Designing a minibinder against the Rpn7 PCI domain

The chemical problem at this site was to cover a largely helical surface where aromatic and aliphatic side chains lay among polar and charged groups, without burying those groups unpaired. The target was the PCI domain of Rpn7, a regulatory subunit of the Schizosaccharomyces pombe 26S proteasome. All structures and changes in binding described here were computed from modelled interfaces, and none was measured.

Target sequence: NFSGAADLLLDCMSTFSSTELLPYYDVVRYAVISGAISLDRVDVKTKIVDSPEVLAVLPQNESMSSLEACINSLYLCDYSGFFRTLADVEVNHLKCDQFLVAHYRYYVREMRRRAYAQLLESYRALSIDSMAASFGVSVDYIDRDLASFIPDNKLNCVIDRVNGVVFTNRPDE

Starting binder: DKRKRADLFYAIVIAVAELMPNGSKAARRFVIKILEELLKNSEYLSREKEEELERLRREFRARA

The two are predicted to dock like this:
């Protein structure tokens, strides 16, 4: 539903020059933040990862590099890199922003959900040990975090704690 | 969840609108489009936030 708002923000950064949007870097930042949680994988690649506007601001804005690295890591399935850079995004872009400080817990949690969903699409079964290694976290962390998403149907998976395996639910058809 | 997502996007749109109050005519019209898009999904926003979006839309329209 909010992908349309994110699309318009991303169009704004590509439609107008940095002299027309002051401060331009903040518009780029908000556009990328909104796109990262709302766009599908194809649009993330074309509108953020490959965006010449995003790439142009990176040398001049060190804080943008952590946001870009976070999104690139997710796109490239580098899940340990994604978690490390997401922690940087929380500090550099969310907690310190007067508009976003009230929302950082939701944002970070939703970004984790998207990463788990992306990983689990590649497997019918995945050991919890392997998943924890992929994200660079403890087995306890993955177990608790996944368990928090499953009851509300936020992730299509089932945890087999006896065997230490996560099973994905297949779509009917 | 839907309310938390709506509140996040509200915050983003408010932040962007505050960046561009005196931008170019074309930039202000773009903000109007973004406000209208968020208002289409306003059922999960409090009445106060919905009214603020409507106020901003009127303000930007008066200047565009």
């Amino acid at each position: 539903n909010f992908s349309g708002a994110a699309d318009l923000l991303l169009d704004c950064m590509s439609t107008f020059s940095s002299t027309e949007l002051l401060p331009y870097y903040d518009v780029v930042r908000y556009a990328v933040i909104s796109g990262a949680i709302s766009l599908d994988r194809v649009d993330v690649k074309t509108k953020i990862v490959d965006s010449p506007e995003v790439l142009a601001v990176l040398p001049q804005n060190e804080s943008m590099s952590s946001l870009e690295a976070c999104i690139n890591s997710l796109y490239l399935c580098d899940y340990s890199g994604f978690f490390r850079t997401l922690a940087d995004v929380e500090v550099n872009h969310l907690k310190c922003d007067q508009f976003l400080v009230a929302h950082y817990r939701y944002y970070v949690r939703e970004m984790r959900r998207r990463a788990y969903a992306q990983l689990l699409e590649s497997y019918r079964a995945l050991s919890i040990d392997s998943m924890a290694a992929s994200f660079g976290v403890s087995v306890d962390y993955i177990d608790r975090d996944l368990a928090s998403f499953i009851p509300d149907n936020k992730l299509n998976c089932v945890i087999d704690r006896v065997n230490g395996v996560v099973f994905t639910n297949r779509p009917d058809e | 969840d839907k309310r938390k997502r709506a509140d996040l996007f509200y915050a983003i749109v408010i932040a962007v609108a505050e960046l561009m109050p005196n931008g170019s005519k074309a930039a202000r019209r773009f903000v109007i489009k973004i406000l209208e898009e968020l208002l289409k999904n306003s059922e999960y926003l409090s009445r106060e936030k919905e009214e603020e979006l409507e106020r901003l839309r009127r303000e930007f329209r008066a200047r565009a």

The 64-residue binder met the target mainly through its first two helices. Each candidate was made from, and compared with, the best design up to that point, called the parent.

1. Leu38Asp changed a residue in the binder's second helix that lay against target Phe2. Predicted binding was greatly reduced, and no reliable bound arrangement emerged. A carboxylate is costly to strip of water and was probably a poor partner for the aromatic ring.

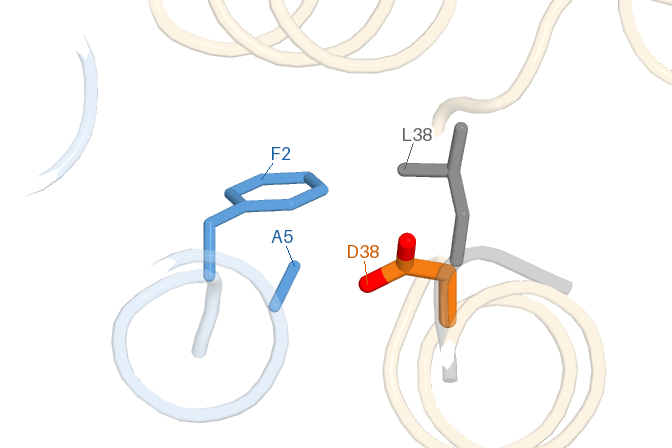
Leu38Asp overlaid on the parent's pose near target Phe2 and Ala5, with the old side chain gray, the new one orange and target residues blue, as in all close-ups. The close-ups each come from a single predicted structure, whose polar contacts are dashed; a bond that most other predictions lack is treated as absent in the text.

2. Ala27Leu enlarged a second-helix residue that only grazed target Phe16 and Leu21. The candidate came out ahead in the prediction and became the parent. Leucine reached target Thr15, Phe16 and Glu20, and the backbone of binder Ser24 gained a hydrogen bond to that glutamate. Filling spare room with a nonpolar group apparently outweighed lost contacts, including those of binder Ala26 and Phe30 with target Phe16.

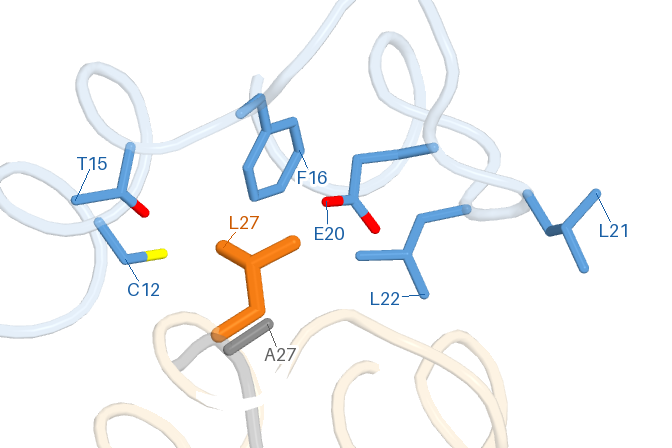
Ala27Leu with target Thr15, Phe16, Glu20 and Leu21.

3. Gly23Tyr put a ring in the loop between the binder's first two helices, where glycine had skimmed target Glu20. Predicted affinity was lower. Tyrosine rested on target Glu20 and Pro23, but binder Ser24 and Leu27 both lost hold of the glutamate. The turn may have needed glycine's backbone freedom.

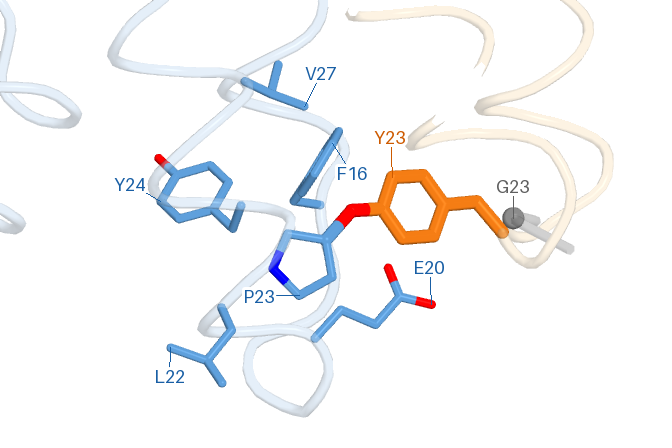
Gly23Tyr with target Glu20, Pro23 and Tyr24.

4. Glu18Lys reversed a charge on the binder's first helix, against target Phe99. Predicted binding was essentially unchanged, and the parent stayed. Lysine kept the contact, suggesting that the ring met the side chain's hydrocarbon stem and was indifferent to its charge.

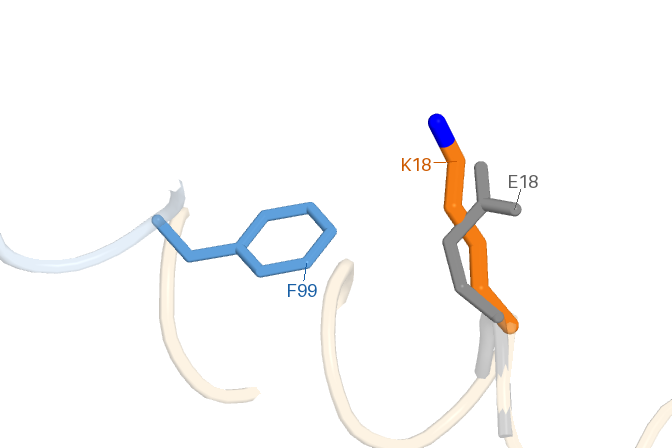
Glu18Lys beside target Phe99.

5. Arg5Met, Phe30Met and Glu54Arg came together. In the first helix, Arg5 had touched target Phe2 and Tyr106 and hydrogen-bonded to the backbone of target Ile37. Binder Phe30 had covered target Asp11, Cys12 and Thr15, while Glu54, in the third helix, had no lasting contact. The candidate scored above the parent and replaced it. Met5 lay against target Phe2, Ile37 and Tyr106, Met30 met target Leu8, Asp11 and Cys12, and Arg54 stayed clear. Binder Phe9 also gained target Ala5, Ala6 and Ser38. Flexible nonpolar side chains may have let the helices settle better, but no single mutation could be credited.

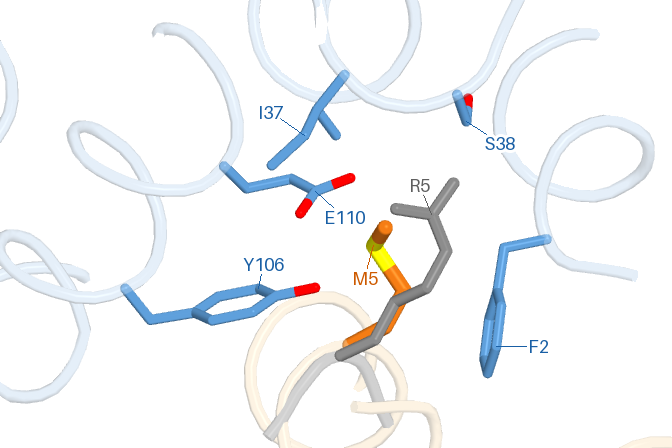
Arg5Met with target Phe2, Ile37 and Tyr106.

6. Asp1His altered the binder's N-terminal residue, which just brushed target Tyr106 and Lys154. It came out behind in the prediction. Histidine made the same marginal contacts, so packing offered no explanation. Aspartate had formed a salt bridge with that lysine in the starting design, and its charge may still have helped.

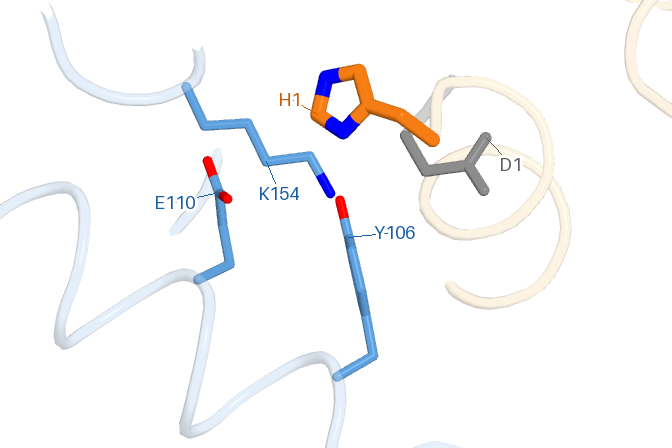
Asp1His near target Tyr106 and Lys154.

7. Ala6Tyr, Glu18Gly and Glu37Met changed binder residues that touched, respectively, target Phe2, target Phe99, and target Gly4, Ala5 and Leu8. Predicted affinity was much lower. Tyr6 still met Phe2, but Gly18 left Phe99, Met37 lost Leu8, and binder Phe9 lost target Ala6 and Ser38. Crowding by tyrosine or a helix loosened by glycine could have contributed, though neither was tested alone.

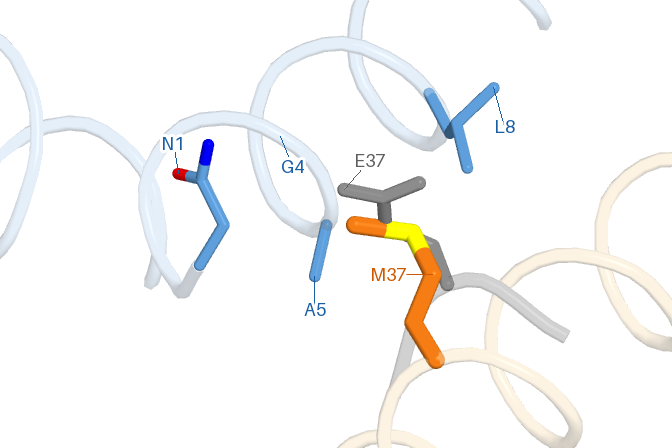
Glu37Met with target Gly4, Ala5 and Leu8.

8. Asp1Trp returned to the binder's N terminus and its light contact with target Tyr106 and Lys154. This candidate scored far below the parent. The indole spread across target Tyr106, Arg109, Glu110 and Lys154, while binder Met30 lost target Leu8. As with histidine, the negative charge was gone, and a bulky ring was probably a poor substitute on this charged rim.

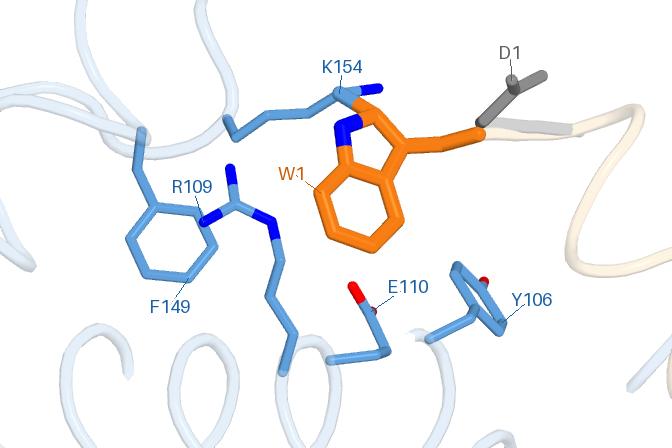
Asp1Trp with target Tyr106, Arg109, Glu110 and Lys154.

9. Asp7Tyr replaced a first-helix residue that scarcely reached target His103. Predicted binding was sharply reduced, and the binder could not be placed with confidence. The aspartate's faint contact did not explain so large an effect.

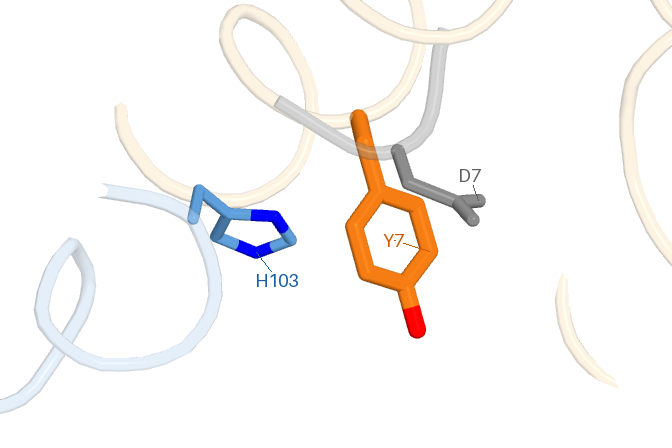
Asp7Tyr overlaid on the parent's pose near target His103.

10. Leu8Ile, Phe9Tyr and Ala26Gln were combined. Binder Leu8 had contacted target Ile37, His103, Tyr106 and Tyr107; binder Phe9 had sat among target Phe2, Ala5, Ala6, Ser34 and Ser38; and binder Ala26 had grazed target Thr15. The candidate scored below the parent. Tyr9 hydrogen-bonded to Ser38 and the Ser34 backbone, and Gln26 leaned on Thr15, but Ile8 lost Ile37, and both binder methionines at 5 and 30 gave up some packing. The new bonds may not have repaid those losses and the burial of a hydroxyl.

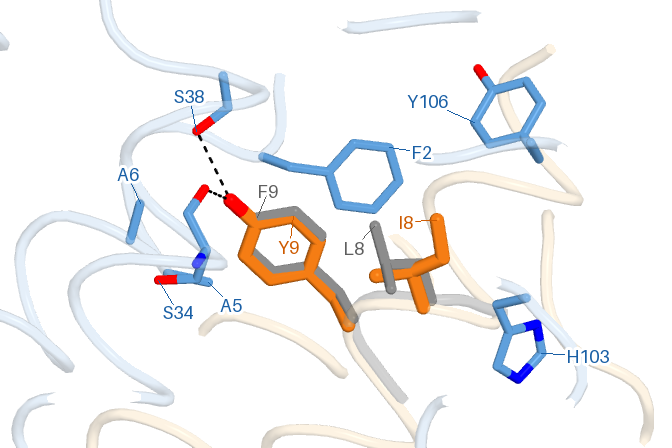
Phe9Tyr and Leu8Ile with target Phe2, Ser34, Ser38, His103 and Tyr106.

11. Glu18Gln neutralized the binder side chain beside target Phe99. The prediction was about level, so the parent was retained. Glutamine held the same contact, as lysine had, again suggesting that charge mattered little here.

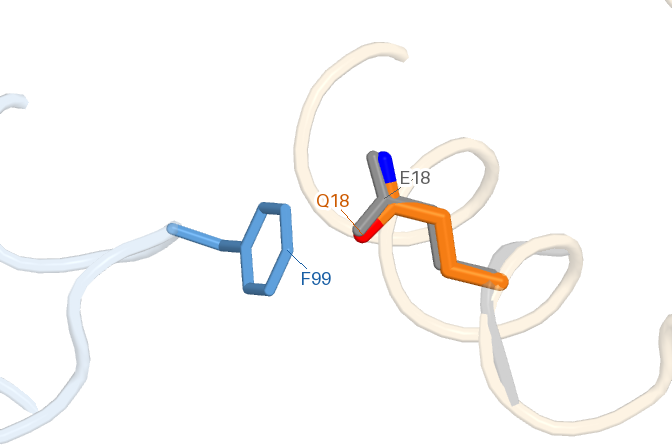
Glu18Gln beside target Phe99.

12. Phe9Leu, Val16Leu and Glu37Gln spanned both contact helices. Phe9 had occupied the pocket between target Phe2 and Ser34, Val16 had touched target Leu9 and Tyr30, and Glu37 had lain along target Gly4, Ala5 and Leu8. The trio came out far behind in the prediction, with no dependable binding mode. Shrinking one interface residue while enlarging another may have spoiled the fit, but their separate effects were unknown.

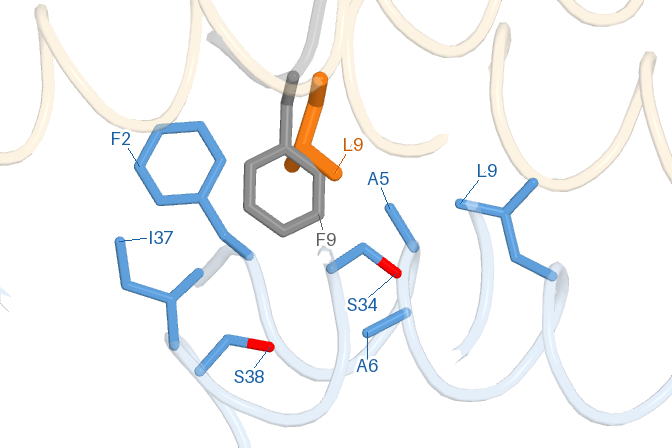
Phe9Leu overlaid on the parent's pose among target Phe2, Ala5, Ala6, Ser34 and Ser38.

13. Lys4Met removed a charge from the binder's first helix, next to target Tyr106. Predicted affinity fell steeply. Methionine engaged target His103, Tyr106 and Tyr107, but the binder shifted, its Leu8 trading target Ile37 and His103 for Tyr30 and Ile33. A nonpolar residue at this edge may have drawn the helix into a poorer position.

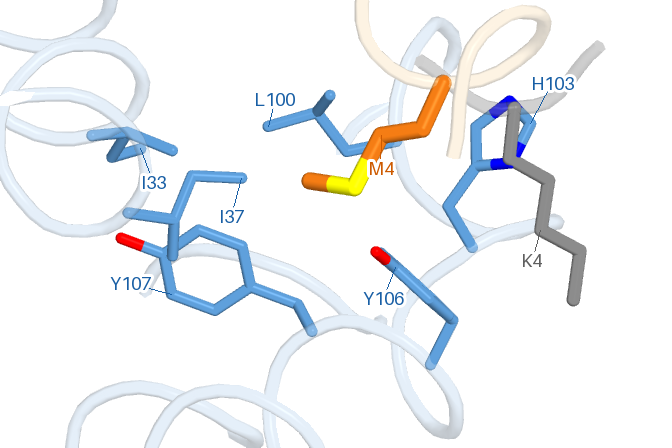
Lys4Met with target His103, Tyr106 and Tyr107, the old binder overlaid on the new pose.

14. Phe9Val, made alone, shrank the binder residue lodged among target Phe2, Ala5, Ala6, Ser34 and Ser38. Predicted binding was reduced. Valine retained only Phe2, and binder Asn41 lost its contact with that ring. The short, branched side chain most likely left the pocket underfilled.

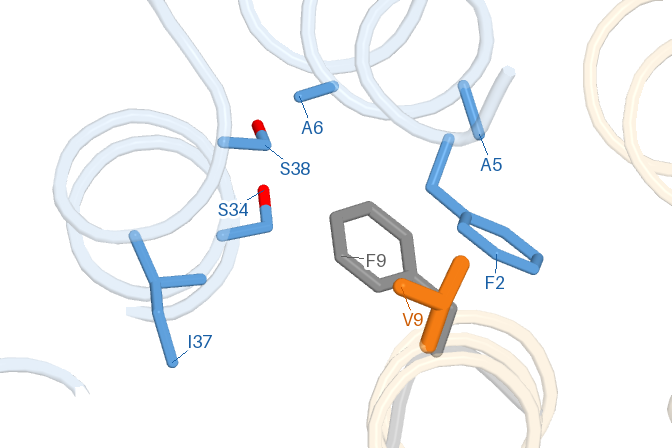
Phe9Val with target Phe2, Ala5, Ala6, Ser34 and Ser38.

15. Ile12Leu moved a side-chain branch in the binder's first helix, where isoleucine touched target Ser34. It scored about the same as the parent and was not carried forward. Leucine additionally reached target Tyr30, Ile33 and Leu100. The wider contact brought no predicted gain, perhaps because both isomers buried similar nonpolar surface.

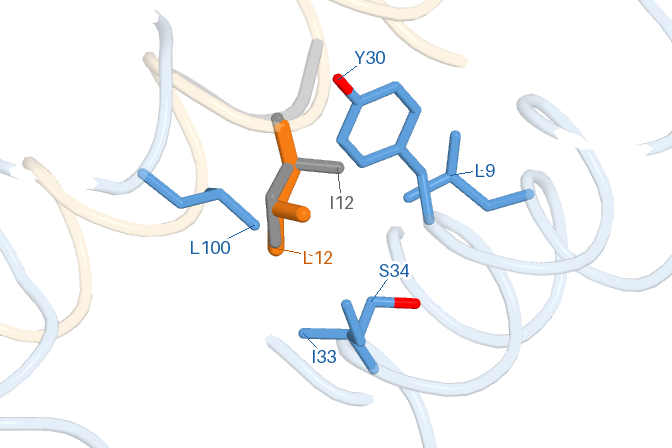
Ile12Leu with target Tyr30, Ile33, Ser34 and Leu100.

16. Lys4Gln, Phe9Leu and Leu27Met changed the binder's contacts with target Tyr106, the pocket beside target Phe2, and target Thr15 and Phe16, respectively. Predicted affinity was lower than the parent's. Gln4 kept Tyr106 and Met27 added target Cys12, but Leu9 held only Phe2, which binder Leu38 no longer touched. The resemblance to Phe9Val pointed to an underfilled pocket, although the other mutations may have contributed.

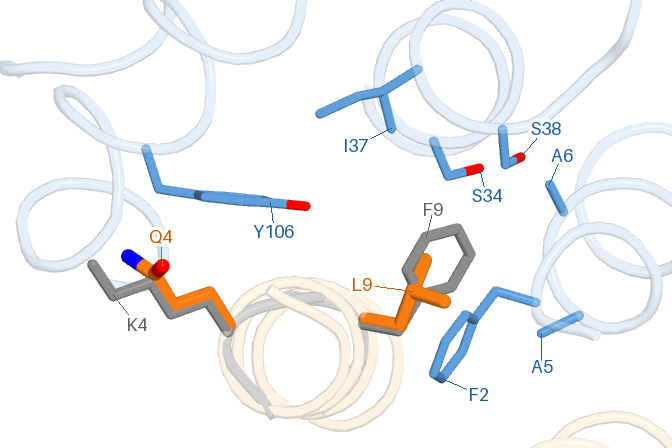
Phe9Leu and Lys4Gln with target Phe2, Ser34, Ser38 and Tyr106.

The best design overall was candidate 5, carrying Ala27Leu together with Arg5Met, Phe30Met and Glu54Arg. It scored far above the starting binder, and its interface was predicted with confidence.

Final binder: DKRKMADLFYAIVIAVAELMPNGSKALRRMVIKILEELLKNSEYLSREKEEELRRLRREFRARA

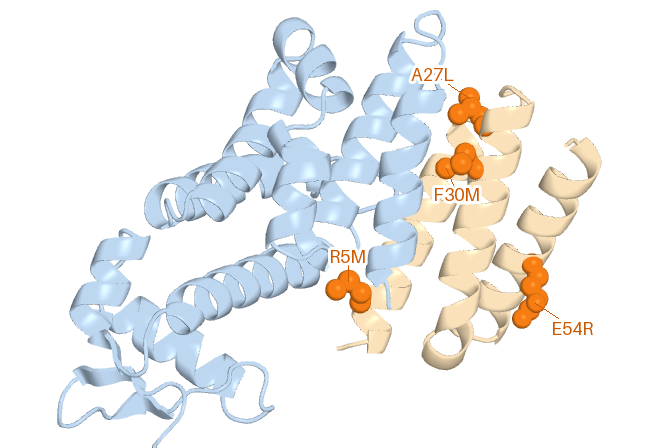
The whole final complex, with the target pale blue, the binder pale orange and side chains that differ from the start as orange spheres.

For this target, the predictions favored nonpolar packing from two helices. Around target Phe2, they preferred phenylalanine at binder position 9 and leucine at 38, and near target Thr15 and Phe16, leucine over alanine at 27. Methionines at binder positions 5 and 30 were favored within a joint change. Binder Leu8 covered target Ile37, His103, Tyr106 and Tyr107, while binder Val16 and Ile34 met target Leu9. Binder position 12 accepted isoleucine or leucine, and 18 accepted glutamate, lysine or glutamine.

At the binder's edges, the predictions favored keeping Asp1, Lys4, Asp7 and Gly23. They argued against a carboxylate at 38, a small side chain at 9, and aromatic or nonpolar replacements at those edge positions, even when these touched more of the target.